The target was a TIGR04388 family protein from Leptospira, possibly a single domain of it. Its site combined helices bearing hydrophobic side chains with loops offering polar groups and exposed backbone. The binder was a 76-residue minibinder with three helices and a C-terminal tail.

Target sequence: MISASGAKSELEKFANPKSVHYQGDVQNEQEAKDAAKNGWANALYECTKSIEPPSQSALAAKAAFLAAVGNNAMSIPIFQAACNAFATTLGNGMTGHVATPPPTPFLPSSSSQNYDSFLTQISQQLGDWFSTGLAAVPPSAPEPWA

Starting binder: QDEEEEAEKAERYFKEARKVLERLERLRREGKEGSEEFKELERRKRFLKRKLRDIFEDFPRLQFEMMMEYGVSGVL

Modelled complex:
């Protein structure tokens, strides 16, 4: 199952400075870039590691995200491309299925004024985005990733 | 309104923090970690980090937008 709560737990570690789990006191800009890159990669992985249909490529998808960002600062276009690389790789690992990754770029937002609600909304949007992916065992109709 | 004012402060502090970090790295490469300039910049870095954290603790959206704009996590 797609796990918004798994994604949220990872987001808390680098995107909530008030969390007891926060690990983001970085010493320089390179560390901050690495923390964002790795934190998002971990959030995508934890969101999808138990996805239905099962994918044999969840770890490879995480590696694809990291490679798509590379050593660049993760601008919105790079973030969206990295999310797409993750989803494409994940779908390719759905053995016995023809998978179509989510058709639109991922870009979450929230207007909440507290971190718990804010990150709940961001992580739910990530889960919802993955649920726009499709998988089929031909000739059957495609069904949403779950 | 208050978020817009804090956003302007955060932008100014963030841009200065990047310049301070860049200068600190240059001085470190030149072996000048004991210099008065390095010590002053280290104090300025700590001040700027504290100010940014104070702003971001109350404004999750602002922190998130800065992270997405500059590709960095947390408070520098």
């Amino acid at each position: 199952m797609i796990s918004a709560s798994g994604a949220k737990s990872e987001l808390e570690k680098f995107a909530n400075p008030k969390s007891v789990h926060y690990q983001g006191d970085v010493q320089n800009e390179q560390e901050a870039k690495d923390a964002a890159k790795n934190g998002w990669a971990n959030a995508l992985y934890e969101c999808t590691k138990s996805i239905e249909p099962p994918s044999q490529s969840a770890l490879a998808a995480k590696a694809a995200f990291l490679a798509a960002v590379g050593n660049n600062a993760m601008s919105i276009p790079i973030f969206q491309a990295a999310c797409n690389a993750f989803a494409t790789t994940l779908g390719n690992g759905m053995t016995g299925h023809v998978a179509t990754p989510p058709p639109t770029p991922f870009l979450p937002s929230s207007s909440s004024q507290n971190y718990d609600s804010f990150l709940t909304q961001i992580s739910q949007q990530l889960g919802d985005w993955f649920s726009t992916g499709l998988a089929a065992v031909p000739p059957s109709a495609p069904e949403p990733w779950a | 309104q208050d978020e817009e004012e804090e956003a302007e402060k955060a932008e100014r502090y963030f841009k200065e923090a990047r310049k301070v970090l860049e200068r600190l790295e240059r001085l470190r490469r030149e072996g000048k970690e004991g210099s008065e300039e390095f010590k002053e910049l280290e104090r300025r870095k700590r001040f700027l980090k504290r100010k940014l954290r104070d702003i971001f603790e109350d404004f999750p959206r602002l922190q998130f937008e800065m992270m997405m704009e500059y590709g960095v996590s947390g408070v520098l």

Every structure and every effect on binding described here came from computation rather than experiment. Each mutant was built on, and compared with, the incumbent, the best design up to that point.

## P60V and V72R

Assessment of P60V with V72R placed the mutant far below the incumbent in predicted binding. In the binder's third helix, Pro60 had rested against the target's Gln113, Asn114, Tyr115 and Phe118, while Val72 in the tail had met target Ala32. The mutant could not be placed reliably. Losing the compact proline ring or putting a long, charged chain at a nonpolar contact could each have been responsible.

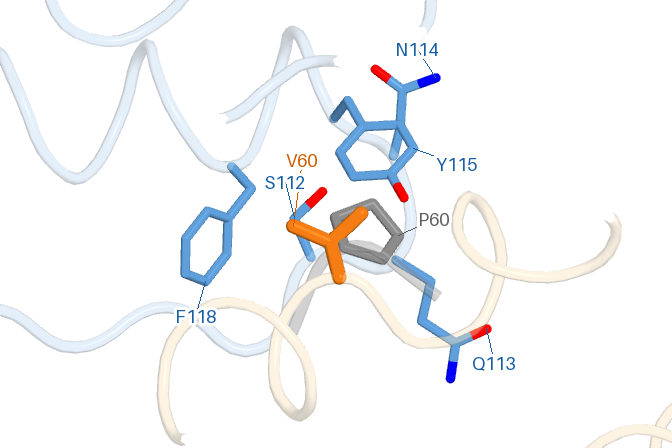
P60V beside target Ser112, Gln113, Asn114, Tyr115 and Phe118, with the old side chain gray, the new one orange and target residues blue. Only one of the repeated predictions is pictured each time, with dashes for its possible hydrogen bonds; some don't hold up in repeat predictions, and the text doesn't count them.

## G71F and S73D

Carrying G71F and S73D, the binder was predicted to attach far less firmly. In its tail, Gly71 had grazed target Ala32, Lys33, Ala36 and Met74, and Ser73 had formed a backbone-to-backbone hydrogen bond with Ala32 while touching Ala35. No dependable binding arrangement emerged. This close approach may have left little room for a ring or a charge.

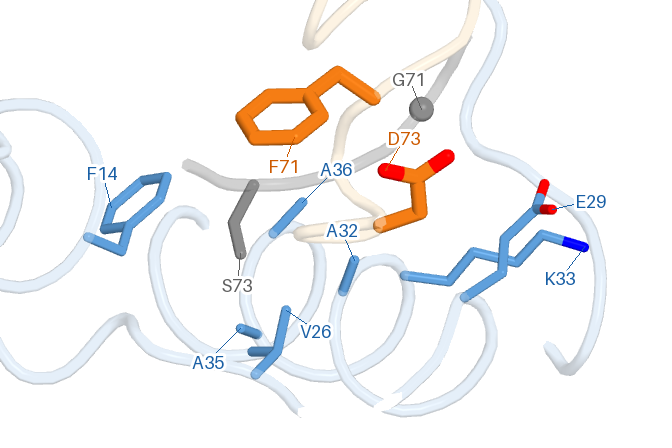
G71F and S73D near target Ala32, Lys33, Ala35 and Ala36, with the mutant laid onto the earlier design's pose.

## F64I and G71N

Against the incumbent, F64I with G71N was computed to be far worse. The binder's Phe64, in the third helix, had nestled among target Trp40, Pro108, Phe118 and Ile122. The mutant's position was too uncertain to assign contacts. Branched isoleucine may have fitted that hydrophobic pocket poorly, although replacing the tail's flexible glycine was also a possible cause.

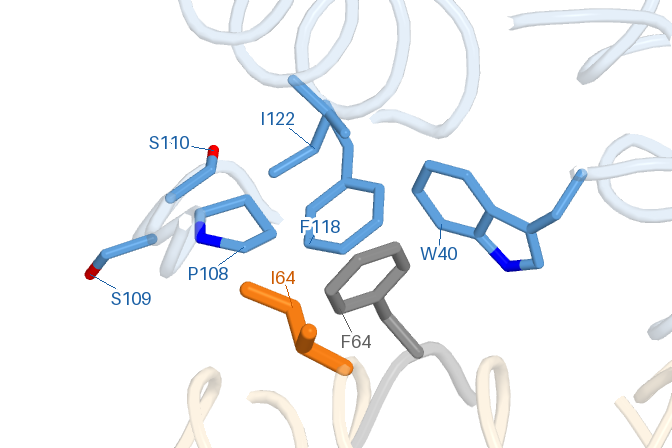
F64I among target Trp40, Pro108, Phe118 and Ile122.

## S73T and L76N

S73T with L76N was expected to weaken the complex. The binder adopted a different pose, in which Thr73 lay against target Tyr115 and Phe118 instead of Ala32 and Ala35. Its terminal residue, now asparagine, had left target Glu29 for Pro17. These new contacts reflected a rearrangement, so they said little about either side chain's fit at the original site.

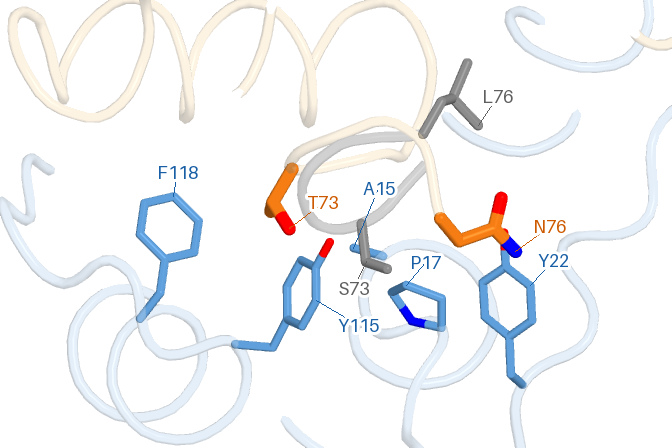
S73T and L76N near target Pro17, Tyr115 and Phe118, with the old binder laid onto the new pose.

## R53N and R61V

Within the binder, R53N and R61V together decreased predicted affinity. Arg53 in the second helix had skimmed target Pro17, Tyr22 and Asp25, and Arg61 in the third had leaned on target Phe118. Neither shorter replacement kept a steady contact, and binder Phe64 lost target Ile122. Reach appeared to matter at one or both positions.

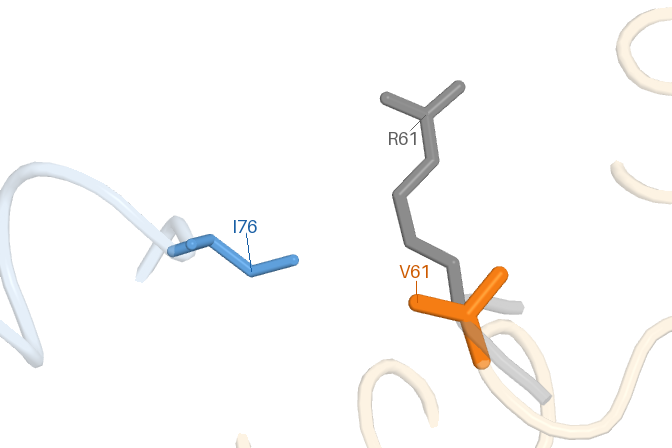
R61V with target Ile76, the old binder laid onto the new pose.

## L21F and F64L

Modelling ranked L21F with F64L below the incumbent. In the binder's first helix, Phe21 turned a glancing contact into packing with target Gln27 and Asn28. Leu64, however, retained only target Pro108 and Phe118, giving up Trp40 and Ile122. Binder Met68 gained Trp40 and Phe59 gained target Gln113, but Phe56 lost its backbone hydrogen bond to target Tyr115 and Arg61 left Phe118. An underfilled pocket plausibly outweighed the gains.

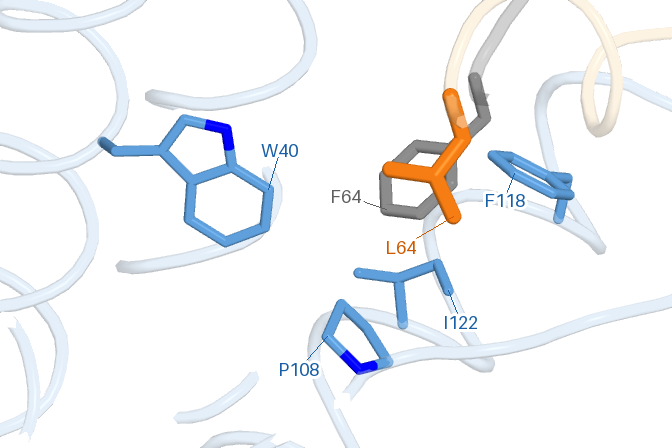
F64L beside target Trp40, Pro108, Phe118 and Ile122.

## R61H and F64M

With R61H and F64M, the binder was expected to hold the target less firmly. Both third-helix positions had contacted target Phe118, and the mutant had no trustworthy placement. Flexible methionine may have been a poor substitute for a rigid ring, but this pair could not separate its effect from that of histidine.

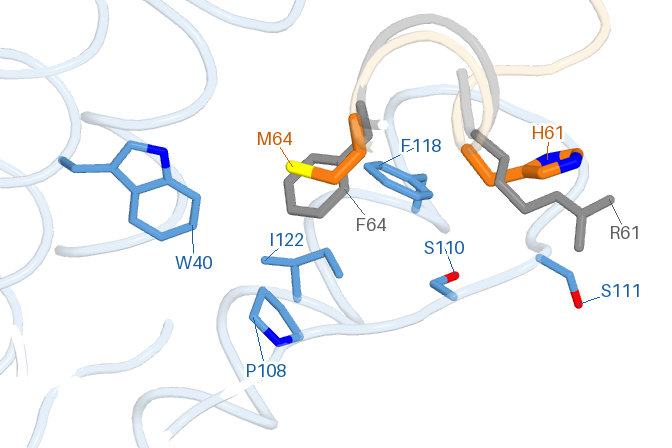
R61H and F64M near target Trp40, Pro108, Phe118 and Ile122.

## Q63S and V75N

The comparison of Q63S and V75N with the incumbent favored the mutant in predicted binding. Ser63, in the binder's third helix, kept a hydrogen bond to target Tyr115 but gave up glutamine's packing with it and with Pro17. In the tail, where valine had made only fleeting contact, Asn75 settled against target Tyr22 and Gly24 and hydrogen-bonded to the Gly24 backbone. An amide seemed well suited to this loop, though its contribution was not isolated. Both mutations were carried forward.

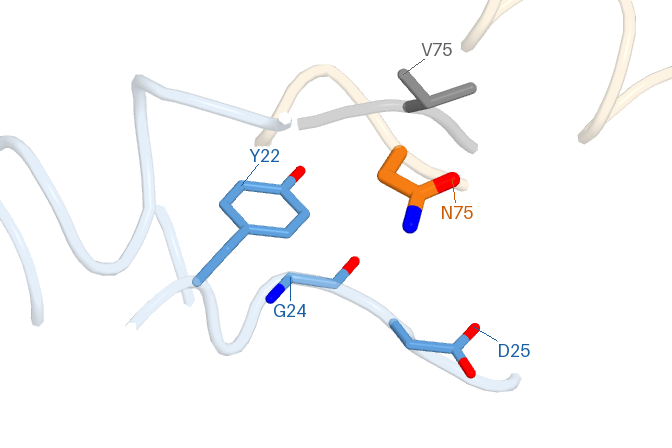
V75N beside target Tyr22, Gly24 and Asp25.

## R61H and M68F

R61H with M68F was predicted to strengthen the complex. Binder His61 preserved the contact with target Phe118. Further along the third helix, Phe68 kept methionine's partners, target Trp40 and Phe79, and added Met74, Ile76 and Pro108, suggesting that the ring filled this hydrophobic surface more completely.

Elsewhere, binder Arg28 gained a hydrogen bond to the target's Gln27 backbone, and Phe56 traded its hydrogen bond with target Tyr115 for packing. Binder Arg53 replaced Glu57 against target Pro17, and Lys49 lost its bond to the target's Val26 backbone. Both mutations joined the incumbent. Histidine was thus acceptable here, casting more suspicion on F64M in their earlier pairing.

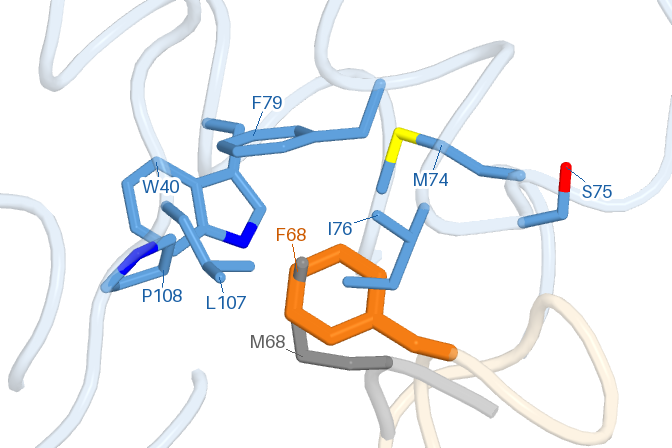
M68F among target Trp40, Met74, Ile76, Phe79 and Pro108.

## S63A and N75L

Together, S63A and N75L greatly reduced the binder's computed affinity. In the current incumbent, Asn75 had hydrogen-bonded to the target's Ala15 backbone and to Tyr115, bonded through its own backbone to Tyr22, and lain against Pro17 and Tyr22. Leucine, similar in size but nonpolar, kept only Pro17. Binder residue 63 merely brushed Tyr115 as either serine or alanine, so the lost network at 75 was the likelier cause.

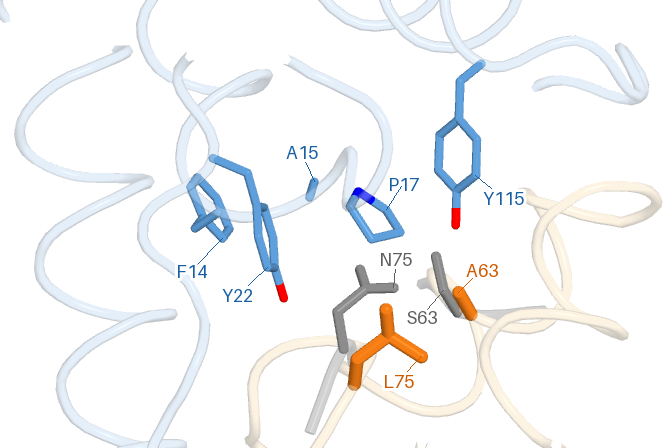
S63A and N75L near target Ala15, Pro17, Tyr22 and Tyr115.

## D58R and F68W

The calculation put D58R with F68W about level with the incumbent. Binder residue 58, in the second helix, stayed at the fringe of target Gln113 with either charge. Trp68 kept target Trp40, Ile76 and Phe79 and exchanged Met74 and Pro108 for Leu107, while binder Phe56 lost target Tyr115. The larger ring appeared to be accommodated without net benefit, and neither mutation was kept.

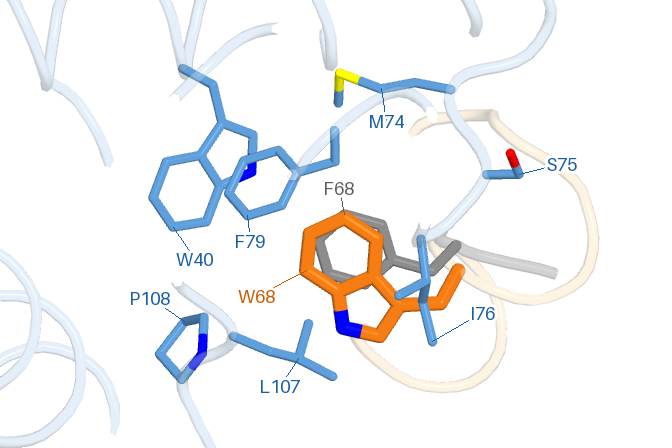
F68W among target Trp40, Met74, Ile76, Phe79, Leu107 and Pro108.

## R18M and L21N

Bearing R18M and L21N, the binder was modelled as attaching much less firmly. In its first helix, Arg18 had formed a salt bridge with target Glu29, and Leu21 had rested on target Asn28. The mutant found no convincing pose. Removing the charge with nothing to replace it may have been costly, as may the loss of leucine's nonpolar surface.

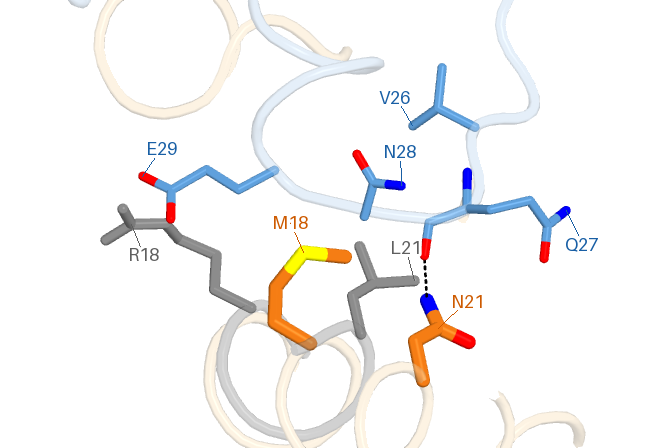
R18M and L21N near target Val26, Gln27, Asn28 and Glu29.

## R18I and E22R

Set against the incumbent, R18I with E22R came out better in predicted binding. Binder Ile18 gave up the salt bridge and scarcely reached target Glu29. One helical turn along, where glutamate had made no lasting contact, Arg22 lay against Glu29 and took over the bridge. The target's carboxylate apparently could accept a partner from either position, and removing a nearby negative charge may also have helped. Both mutations were retained.

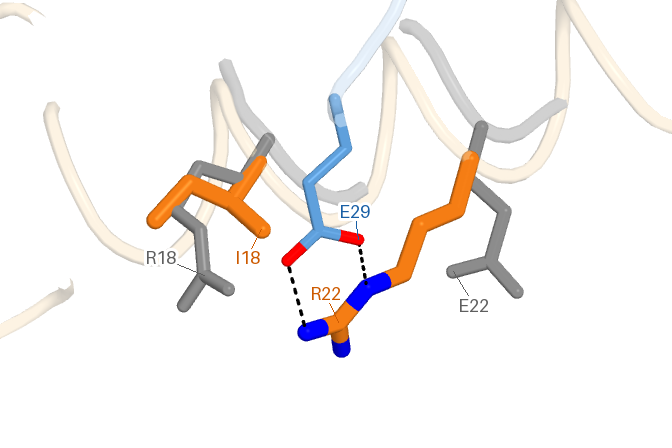
R18I and E22R beside target Glu29.

## F64N and L76I

F64N with L76I was expected to weaken the complex severely. The binder's Phe64 had been contacting target Trp40, Phe118, Leu119 and Ile122, whereas Asn64 reached only Phe118. Binder Phe68 also lost Trp40, and Asn75 lost its packing with target Tyr22. Ile76 gained a firmer contact with target Val26, which probably could not offset a small polar residue in a hydrophobic pocket.

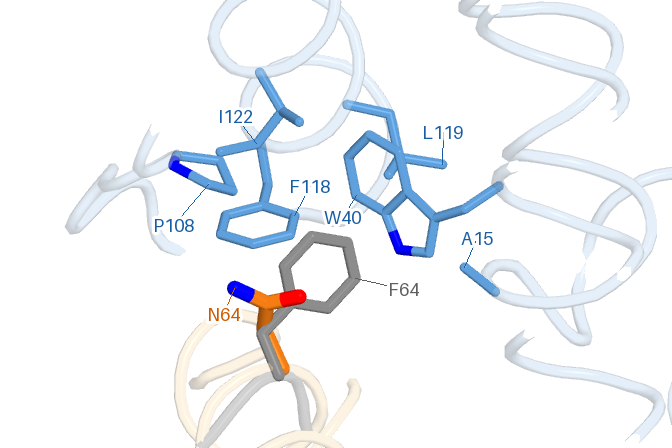
F64N among target Trp40, Phe118, Leu119 and Ile122.

## E25D and V72M

E25D and V72M left the binder's predicted affinity essentially unchanged. In the first helix, the shorter Asp25 drew back from target Asn28, while in the tail Met72 added target Glu29 to valine's contacts with Ala32 and Lys33. Binder Lys45 lost a hydrogen bond to the target's Val26 backbone, and Asn75 lost packing with target Tyr22. Gains and losses may have cancelled, and the incumbent stayed.

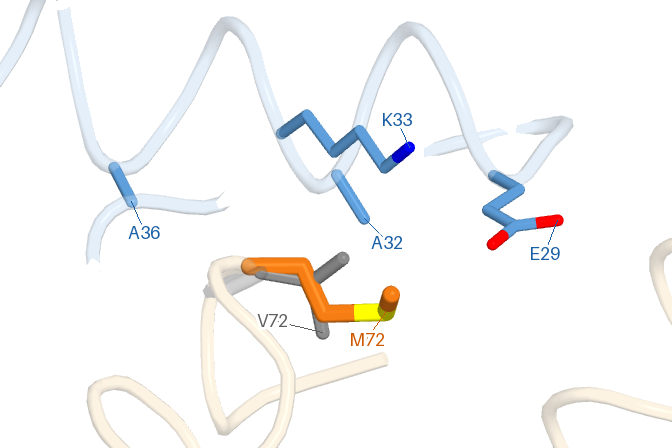
V72M beside target Glu29, Ala32, Lys33 and Ala36.

## R53Y and F64M

Evaluation placed R53Y with F64M below the incumbent in predicted binding. Binder Tyr53 preserved arginine's contact with target Pro17 and hydrogen bond to Tyr22, but not its salt bridge to Asp25. Met64 kept target Phe118 and Ile122 and gained Pro108, yet lost Trp40 and Leu119. Binder Phe68 lost Trp40 and Pro108, while Arg28 gained a hydrogen bond to target Gln27. Either the missing charge or the disturbed aromatic cluster could have explained the decline.

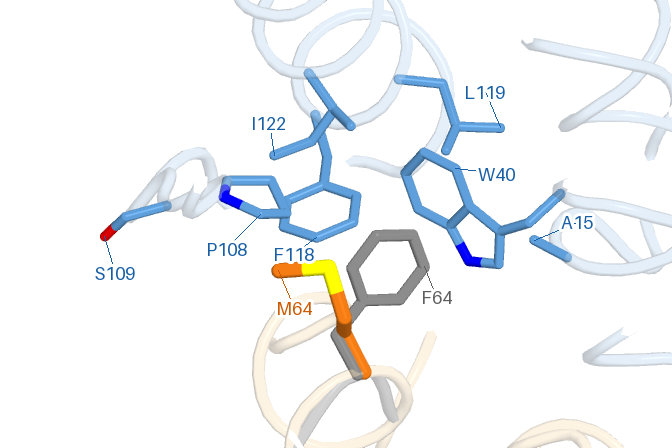
F64M among target Trp40, Pro108, Phe118, Leu119 and Ile122.

## What the predictions favored

The best design carried R18I, E22R, R61H, Q63S, M68F and V75N. It ranked far above the starting binder in predicted binding, with a confidently modelled interface.

Final binder: QDEEEEAEKAERYFKEAIKVLRRLERLRREGKEGSEEFKELERRKRFLKRKLRDIFEDFPHLSFEMMFEYGVSGNL

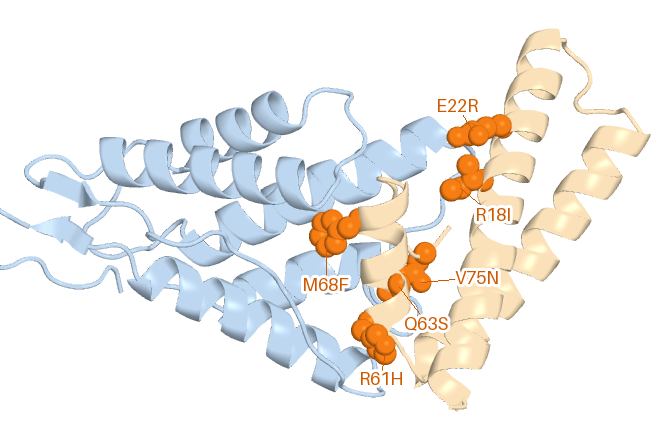
The final complex, with the target pale blue, the binder pale orange and side chains that differ from the start as orange spheres.

The predictions favored two aromatic side chains on the binder's third helix, both against target Trp40. Phe64 also met Phe118, Leu119 and Ile122, while Phe68 covered Met74, Ile76, Phe79 and Pro108, with tryptophan apparently tolerated at 68. Nearby, binder Pro60 fitted the target's Ser112 to Tyr115 stretch, and histidine or arginine at 61 reached Phe118.

Around this core, they favored matched polar groups: binder Asn75 bonding to target Ala15, Tyr22 and Tyr115, Arg22 facing target Glu29, Lys49 and Arg53 facing target Asp25, and Glu57 facing target Lys18. The binder's tail lay close to target Ala32, with Gly71 and Ser73 retained and valine or methionine at 72.

Because mutations came in pairs, individual effects remained inferences. With that caution, the predictions argued against replacing binder Phe64 with an aliphatic or polar residue, making position 75 hydrophobic, enlarging Gly71 or Ser73, and leaving target Glu29 or Asp25 short of positive partners.